# Designing a Nanobody Against an Acyl Carrier Protein

## The starting pose

The target is an acyl carrier protein from Pseudomonadota, possibly one domain of a longer chain. Proteins of this family carry growing acyl chains during fatty acid synthesis. The binder is a nanobody, a single antibody domain that reads its target mostly through three loops, CDR1, CDR2 and CDR3.

Target sequence: MMSIIEELQPIFRSVFEDTGLIVTREMSANDVENWDSLNHITLIVEIELHTGLTLTTEDLMNLANVGDFIDMLESKGFIPNGAG

Starting nanobody: EVQLVESGGGLVEAGGSLRLSCVASGLTPDIILLAWFRQVPGQEREFVSHIDTFSGLTYYADSVKGRFTISRDNAKNAMYLQMNELKPDDTAVYYCAALLYRNRNPVDAASYNFWGQGTQVTVSS

Predicted starting complex, target first:
């Protein structure tokens, strides 16, 4: 069964243009050289397209790291697609 | 209602510094970026910098990287542009702007929903 991180990792790699990027729950913008405000927005848009979710400002508020983001996606009903 | 008011413009000699301020009122939770643009008469508005309203992440046009710093003070509902090492080419009216729609190009002035009145910056040689 593929984890949410494994499912989303290709999106992170594409947005940040880093094919070797390893996504972890503890990872934040401080850990990624290309994580600026432009790519932050691009990442959110690409994840919305992938998950089919519409993320509100409240959903995105106070997220400190990737783990918080994943926990928020799960709370919105995202379930990793094992075939995905 | 969203209102944006710029201040801090003026006349400065090349190599000098200015700090622009943008005081925002009526910001709603769905405002995702605050930005600075600038305009020379007869030209389109040029992207300078933006800051994400919640994460604090920033992005800069290549022409200003290393010289300009965007920042925000949430307690004062204010955004700032610290401009160092000013050049005559930086002469323009500077605008602050706010973006609602995540799926629009954030470096394109046409994407921005709310604008201030502008503040003139003039850099003499």
């Amino acid at each position: 069964m593929m984890s949410i991180i494994e499912e989303l990792q290709p999106i992170f790699r594409s947005v940040f243009e880093d094919t070797g990027l390893i996504v972890t729950r503890e990872m934040s913008a401080n850990d990624v050289e290309n994580w600026d405000s432009l790519n932050h927005i691009t990442l959110i848009v690409e994840i919305e397209l992938h998950t089919g979710l519409t993320l509100t400002t409240e959903d995105l508020m106070n997220l400190a790291n990737v783990g918080d983001f994943i926990d928020m996606l799960e709370s919105k009903g995202f379930i990793p697609n094992g075939a995905g | 209602e969203v209102q944006l008011v710029e201040s801090g413009g003026g006349l400065v000699e090349a190599g000098g510094s200015l700090r622009l301020s943008c005081v925002a009122s009526g910001l709603t939770p769905d405002i995702i970026l605050l930005a600075w643009f600038r305009q020379v008469p007869g030209q389109e508005r040029e992207f300078v910098s933006h800051i994400d309203t919640f994460s604090g992440l920033t992005y800069y046009a290549d022409s200003v990287k290393g010289r300009f710093t965007i920042s925000r003070d949430n307690a004062k509902n204010a955004m700032y542009l610290q401009m160092n090492e000013l050049k005559p080419d930086d002469t323009a009216v500077y605008y602050c702007a706010a973006l609602l729609y995540r799926n629009r190009n954030p470096v394109d002035a046409a994407s921005y929903n709310f604008w201030g009145q502008g503040t003139q910056v003039t850099v003499s040689s």

Numbering runs sequentially along each chain as shown, not by an antibody scheme. Every structure and outcome below is computed, not measured, and a real nanobody may behave differently.

The target offers a helical surface with Ser37, Leu38, His40, Ile41 and Glu48, flanked by loop residues such as Asp36, Leu55 and Met61. CDR2 covers much of it. Binder Leu57 lies against Ala29, Asp36, Ser37 and His40, the backbones of Thr58 and Tyr59 hydrogen-bond with Ser37, and the His50 side chain hydrogen-bonds with Ser37 too. Phe54 reaches Thr57 and Met61. From CDR3, Arg102 pairs with Glu48 and Pro106 rests on Leu38. CDR1 adds Leu33 against Ile41 and a backbone hydrogen bond from Pro29 to Thr57.

This design is the first reference. Each candidate alters the current reference and replaces it only by scoring above it.

## The CDR2 edge along Ser37 and His40

The first candidate combines L57F + T58L + R102K. Leu57 fills the space around Ala29, Asp36, Ser37 and His40. Thr58 holds Ser37 through its backbone. Arg102 forms a salt bridge with Glu48, a side-chain hydrogen bond to the backbone of Leu55, and contacts with Ile41, Ile44 and Val45. The candidate scores far below the reference, which stays. The model finds no placement it trusts, so there are no new contacts to read. Lys102 keeps the positive charge, so charge loss is not the explanation; the extra bulk of Phe57 may be part of it, but the three changes are not separated.

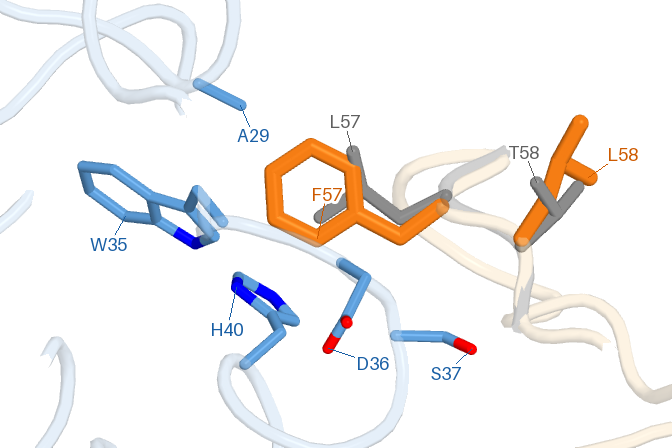
Close-up of L57F and T58L, old side chains gray, new ones orange and target residues blue, with the variant laid onto the earlier pose near Ala29, Asp36, Ser37 and His40. Only one of the repeated predictions is pictured each time, with dashes for its possible hydrogen bonds; the description keeps to bonds found in a majority of the models.

Next comes L57N + P106D. Leu57 has the contacts just described, and Pro106 sits on target Leu38. This candidate also scores far below the reference, and again no reliable pose emerges. Both changes replace a nonpolar side chain with a polar or charged one, which probably suits these contacts poorly. The reference is unchanged.

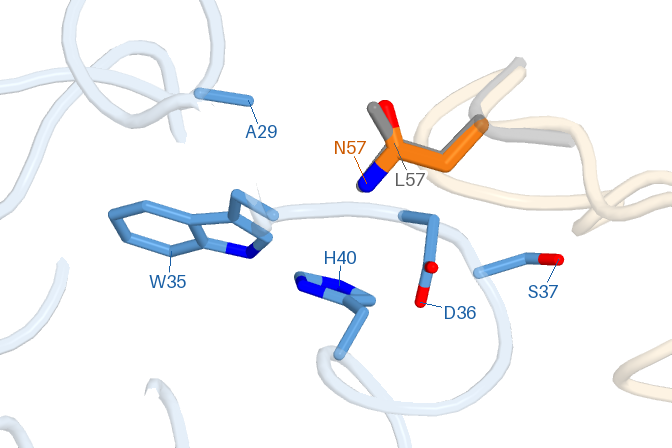
Close-up of L57N, laid onto the earlier pose, with target residues Ala29, Asp36, Ser37 and His40.

The third candidate leaves Leu57 alone and carries R102V + P106M. Arg102 brings the salt bridge to Glu48, and Pro106 the contact with Leu38. The result is about level with the reference, which is kept. Val102 loses the salt bridge and the hydrogen bond but still touches Ile41 and Val45, while Met106 reaches both Leu38 and Ile41. Phe54 also gains contacts with His40, Ile44 and Leu60. Added nonpolar contact may offset the lost polar ones.

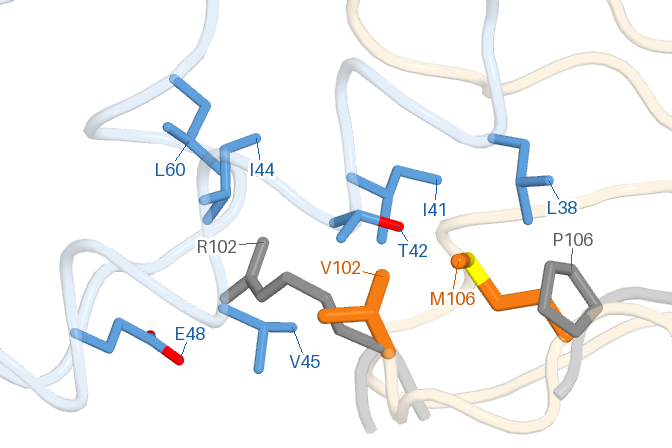
Close-up of R102V and P106M, with target residues Leu38, Ile41, Val45 and Glu48.

L33Y + L57F + T58S follows. Leu33 touches Ile41, Leu57 occupies its usual place by Ser37 and His40, and Thr58 offers its backbone to Ser37. The candidate scores far below the reference and is dropped, with no dependable pose. Ser58 is a small, conservative replacement, so suspicion falls more on the two larger aromatic side chains, though nothing here tells them apart.

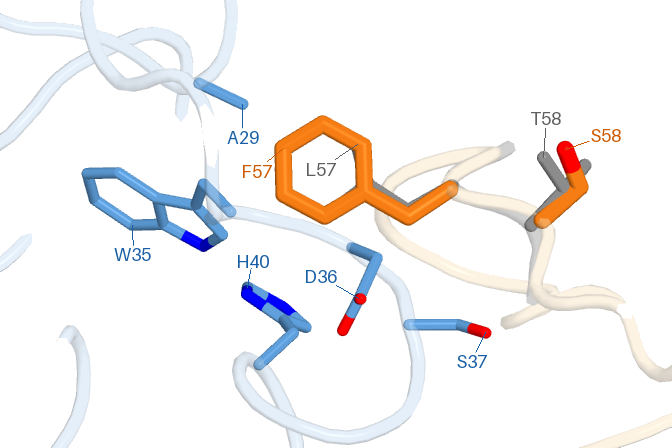
Close-up of L57F and T58S, laid onto the earlier pose, with target residues Ala29, Asp36, Ser37 and His40.

In F54L + S55D + L57G, Phe54 starts out against Thr57 and Met61, Ser55 only grazes His40, and Leu57 makes its broad contact. The score falls far below the reference, which remains in place, and the binder's position is unresolved. Gly57 has no side chain with which to replace leucine's nonpolar contact, a plausible contributor among three changes.

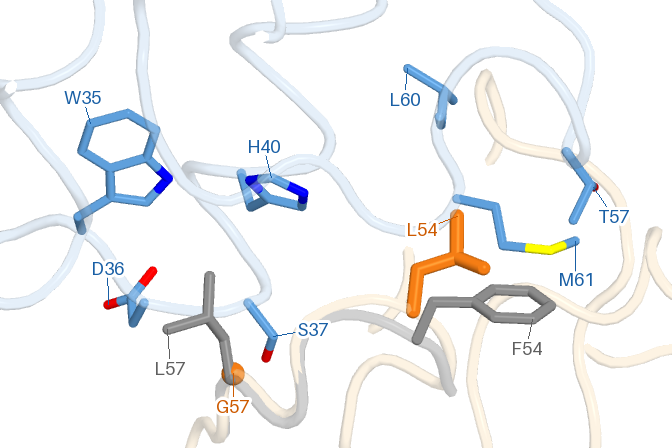
Close-up of F54L and L57G, laid onto the earlier pose, with target residues Ser37, His40, Thr57 and Met61.

The next set is L33I + D52G + L57I. Leu33 and Leu57 are as before, and Asp52 lies at the margin of Ser37 and His40 with little contact. This candidate too scores far below the reference and is not carried forward. No trustworthy pose is available. Isoleucine is as nonpolar as leucine, so polarity cannot account for the drop at positions 33 and 57; the branching of the side chain might matter.

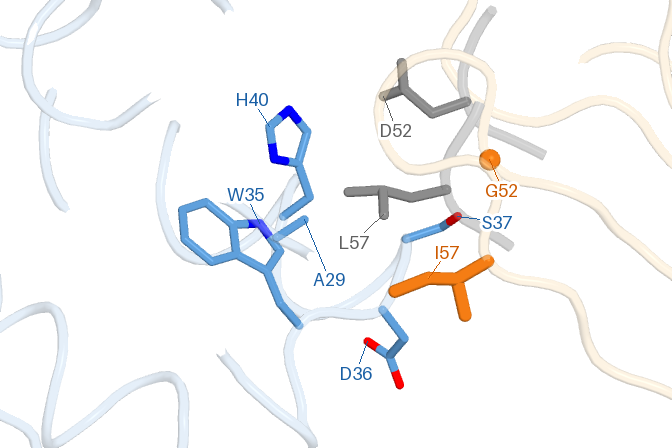
Close-up of D52G and L57I, with target residues Ala29, Asp36, Ser37 and His40.

## The CDR2 tip and its neighbors in CDR1 and CDR3

Now consider S55Y + T58Y + N113A. Ser55 barely meets His40, Thr58 bonds to Ser37 through its backbone, and Asn113 has no steady contact with the target. This candidate scores far above the reference and becomes the new one. Tyr55 lies against His40, and its side chain hydrogen-bonds to the backbones of Leu60, Asn62 and Leu63. Tyr58 keeps the same backbone bonds. Elsewhere, the unchanged Tyr101 now hydrogen-bonds with Glu48 and the backbone of Leu55, while Leu57 gives up Ala29 and Arg102 gives up Ile44 and Val45. A large side chain that is both aromatic and polar plausibly helps at position 55, though the three changes arrive together.

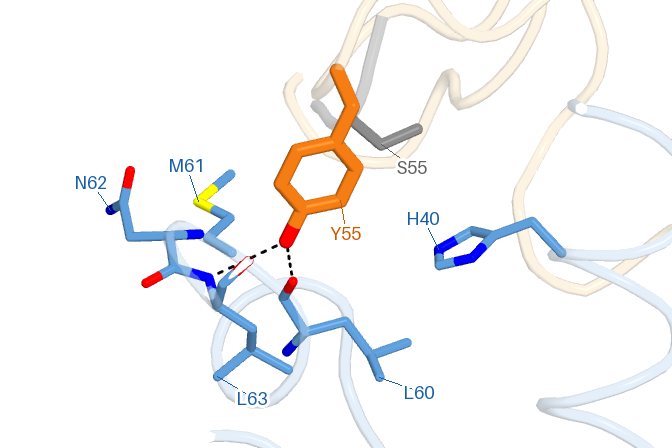
Close-up of S55Y, with target residues His40, Leu60, Asn62 and Leu63.

With Tyr55 in place, the following candidate has D52F + L57I. Asp52 still makes only marginal contact, and Leu57 now covers Asp36, Ser37 and His40. The outcome is far below the reference, which holds. Phe52 does gain contact with Ser37, His40 and Ile41, and Ile57 keeps Ser37 and His40. But His50 loses its packing against Ser37 and Leu38, and Tyr55 loses its bond to Asn62. The bulk of Phe52 may disturb its neighbors.

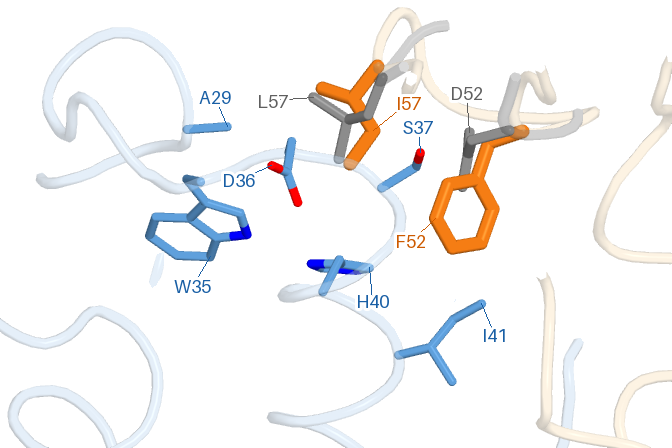
Close-up of D52F and L57I, with target residues Asp36, Ser37, His40 and Ile41.

Attention moves to CDR3 with L99A + R104H. Leu99 has only slight contact with Ile41; Arg104 touches Ile41 and Val45 and forms a salt bridge with Glu48. The candidate scores far below the reference and is set aside, its pose uncertain. Histidine is shorter than arginine and less reliably charged, so a weaker pairing with Glu48 is one possible reason, but L99A could contribute as well.

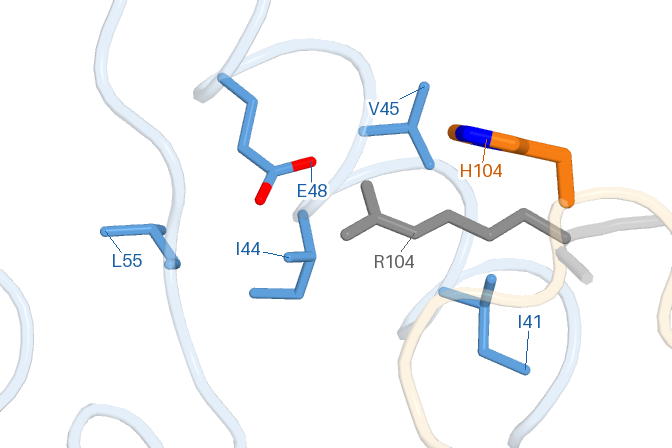
Close-up of R104H, with target residues Ile41, Val45 and Glu48.

I32F + Y58V pairs a CDR1 change with one in CDR2. Ile32 rests on Ile41, and Tyr58 serves Ser37 through its backbone. Again the score is far below the reference, and neither change is kept. Yet Phe32 touches both His40 and Ile41, and Val58 preserves the backbone bonds. The one listed loss is Tyr55's bond to Asn62. The contacts do not explain so large a drop.

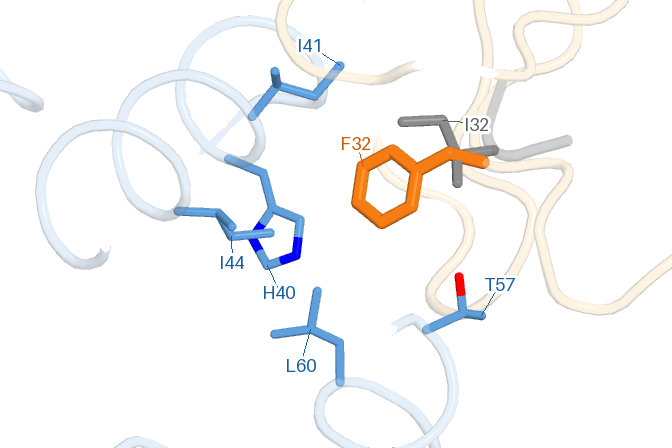
Close-up of I32F, with target residues His40, Ile41, Thr57 and Leu60.

The next candidate is F54Y + Y101H. Phe54 contacts Thr57 and Met61; Tyr101 hydrogen-bonds with Glu48 and the backbone of Leu55 and packs against Leu55, Thr56, Thr57 and Leu60. It scores above the reference and takes its place. Tyr54 retains Met61 only, and His101 retains the bond to Leu55's backbone with contacts to Thr56 and Thr57. The listed contacts shrink, so they do not explain the gain.

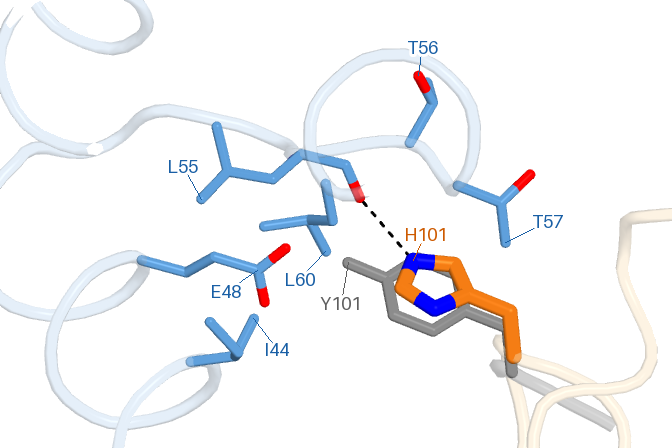
Close-up of Y101H, with target residues Glu48, Leu55, Thr56 and Thr57.

I32L + Y54F + H101Y restores the earlier residues at 54 and 101 and adds a change in CDR1. Ile32 touches Ile41, Tyr54 touches Met61, and His101 has the contacts just given. The candidate scores far below the reference, which is retained. Leu32 still meets Ile41 and Phe54 regains Thr57, but Tyr101 now contacts only Ile44, and Tyr55 loses Asn62. Tyr101's failure to recover its earlier contacts may contribute; the role of I32L is not isolated.

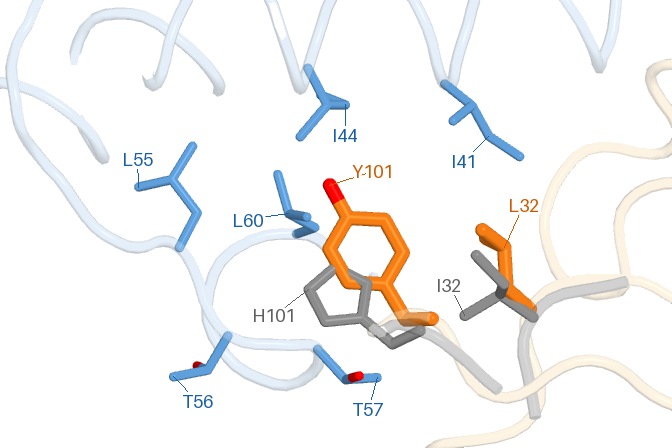
Close-up of I32L and H101Y, with target residues Ile41, Ile44, Leu55 and Thr56.

## Polar anchors and the Ile41 patch

H50L + Y54F + Y55S alters three neighbors in CDR2. His50 hydrogen-bonds with Ser37 and packs against Ser37 and Leu38, Tyr54 meets Met61, and Tyr55 spans His40 and the backbones of Leu60, Asn62 and Leu63. The result lies far below the reference, so all three changes are discarded. The binder settles in a different pose: Leu50 touches Ile41, Phe54 touches Thr54, and Ser55 bonds through its backbone to Leu55 and Thr57. Leucine cannot replace histidine's side-chain hydrogen bond, which may help release the original pose.

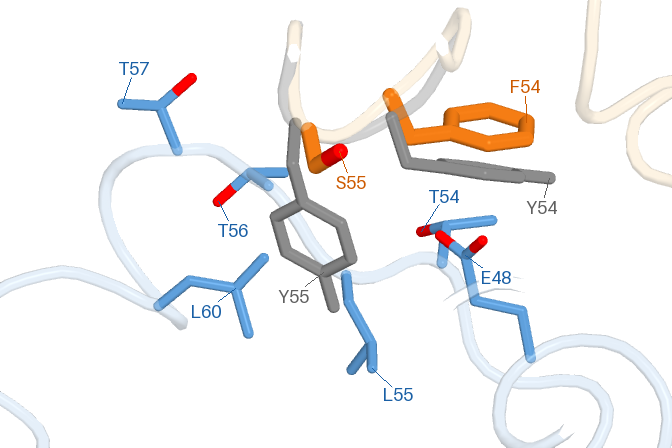
Close-up of Y54F and Y55S, with the old binder laid onto the new pose near target residues Thr54, Leu55, Thr57 and Leu60.

In L99W + L100E, Leu99 barely reaches Ile41 and Leu100 has no steady contact. The candidate scores far below the reference and goes no further. Trp99 does pack against Ile41, and Tyr54 gains Thr57, while Ile32 loses Ile41 and His101 loses Thr57. Glu100 touches nothing consistently. Its negative charge may be unwelcome near a target rich in acidic residues, but the contacts do not show this.

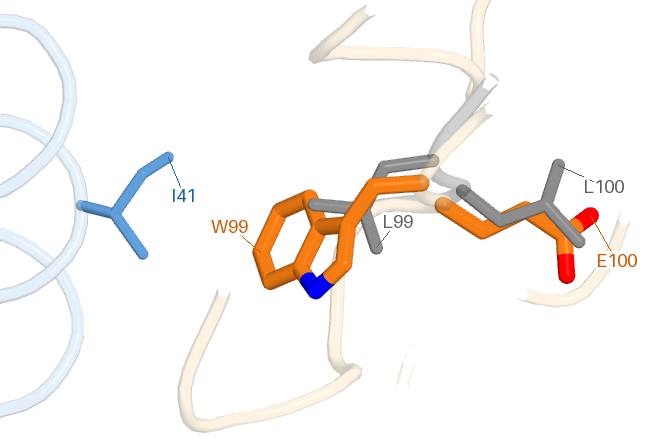
Close-up of L99W and L100E, with target residue Ile41.

L99W + N103S keeps the same tryptophan but a different partner. Leu99 is as before, and Asn103 makes no steady contact. This one scores above the reference and becomes the new reference. Trp99 again packs against Ile41, Arg102 forms a salt bridge with Glu48, and Val107 gains Leu38; Arg104 loses Val45. Ser103 remains without contact. The broad aromatic surface of Trp99 is a likely contributor. Because it is also present in the preceding candidate, it is evidently not enough by itself, and L100E becomes the likelier source of that candidate's drop.

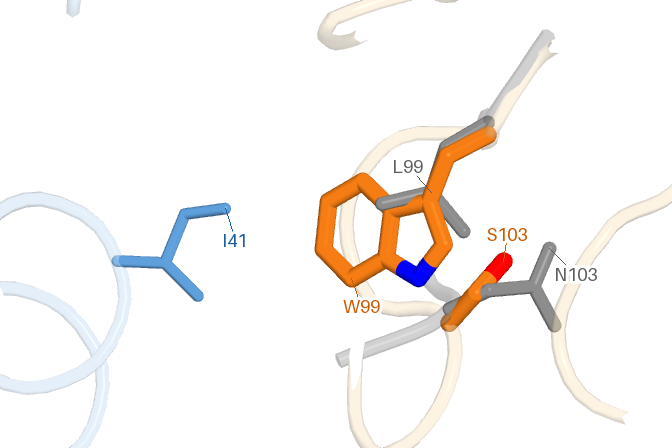
Close-up of L99W and N103S, with target residue Ile41.

Finally, Y55T + H101Y. Tyr55 holds His40 and the loop backbones; His101 bonds to the backbone of Leu55 and touches Thr56. The score is about level with the reference, which stands. Thr55 keeps His40 but loses the three backbone bonds, while Tyr101 keeps its bond to Leu55 and adds contact with Leu55, Thr57 and Leu60. The larger aromatic surface at 101 may compensate for the smaller side chain at 55.

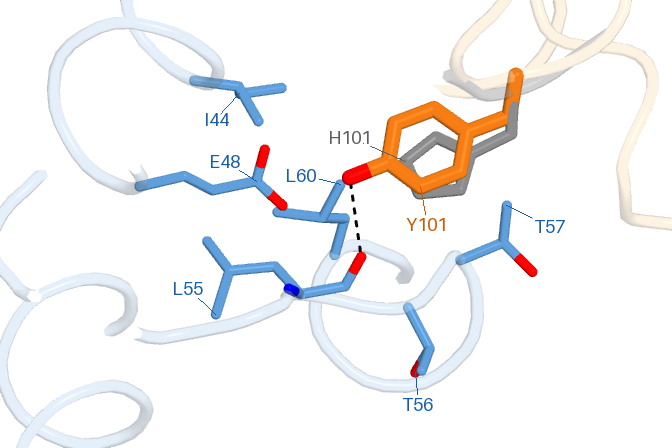
Close-up of H101Y, with target residues Glu48, Leu55, Thr56, Thr57 and Leu60.

The best design overall is therefore the one carrying L99W + N103S on top of the earlier accepted changes. It scores far above the starting design, and its predicted pose is confident.

Best design: EVQLVESGGGLVEAGGSLRLSCVASGLTPDIILLAWFRQVPGQEREFVSHIDTYYGLYYYADSVKGRFTISRDNAKNAMYLQMNELKPDDTAVYYCAAWLHRSRNPVDAASYAFWGQGTQVTVSS

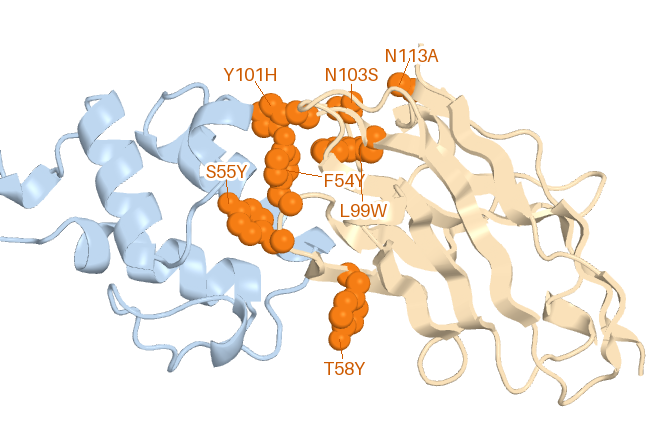
The whole complex, target pale blue and binder pale orange, with side chains that differ from the starting design as orange spheres.

## What this target wants from a binder

The predictions favor a CDR2 that stays close to Ser37 and His40. Leucine at 57 is the safest choice: phenylalanine, asparagine, glycine and isoleucine all appear only in candidates that score far lower, though always alongside other changes. Position 58 works through its backbone, and tyrosine there belongs to the best design. Histidine at 50 supplies a side-chain hydrogen bond to Ser37 and is worth keeping.

At 55, tyrosine can join His40 to the nearby loop backbone. It is favored but not strictly required, since threonine holds level when tyrosine returns at 101. Tyrosine at 54 and either histidine or tyrosine at 101 are workable, depending on their partners.

Near Ile41, a broad nonpolar side chain such as tryptophan at 99 looks useful. Glu48 invites a positive charge, but the near-level result with R102V warns against treating the Arg102 salt bridge as indispensable. Position 106 accepts proline or methionine against Leu38.

Avoid disturbing Leu57, and be cautious with bulk at 52 and with added negative charge at 55, 100 or 106. Each of those warnings comes from combined changes, so each is best tested alone.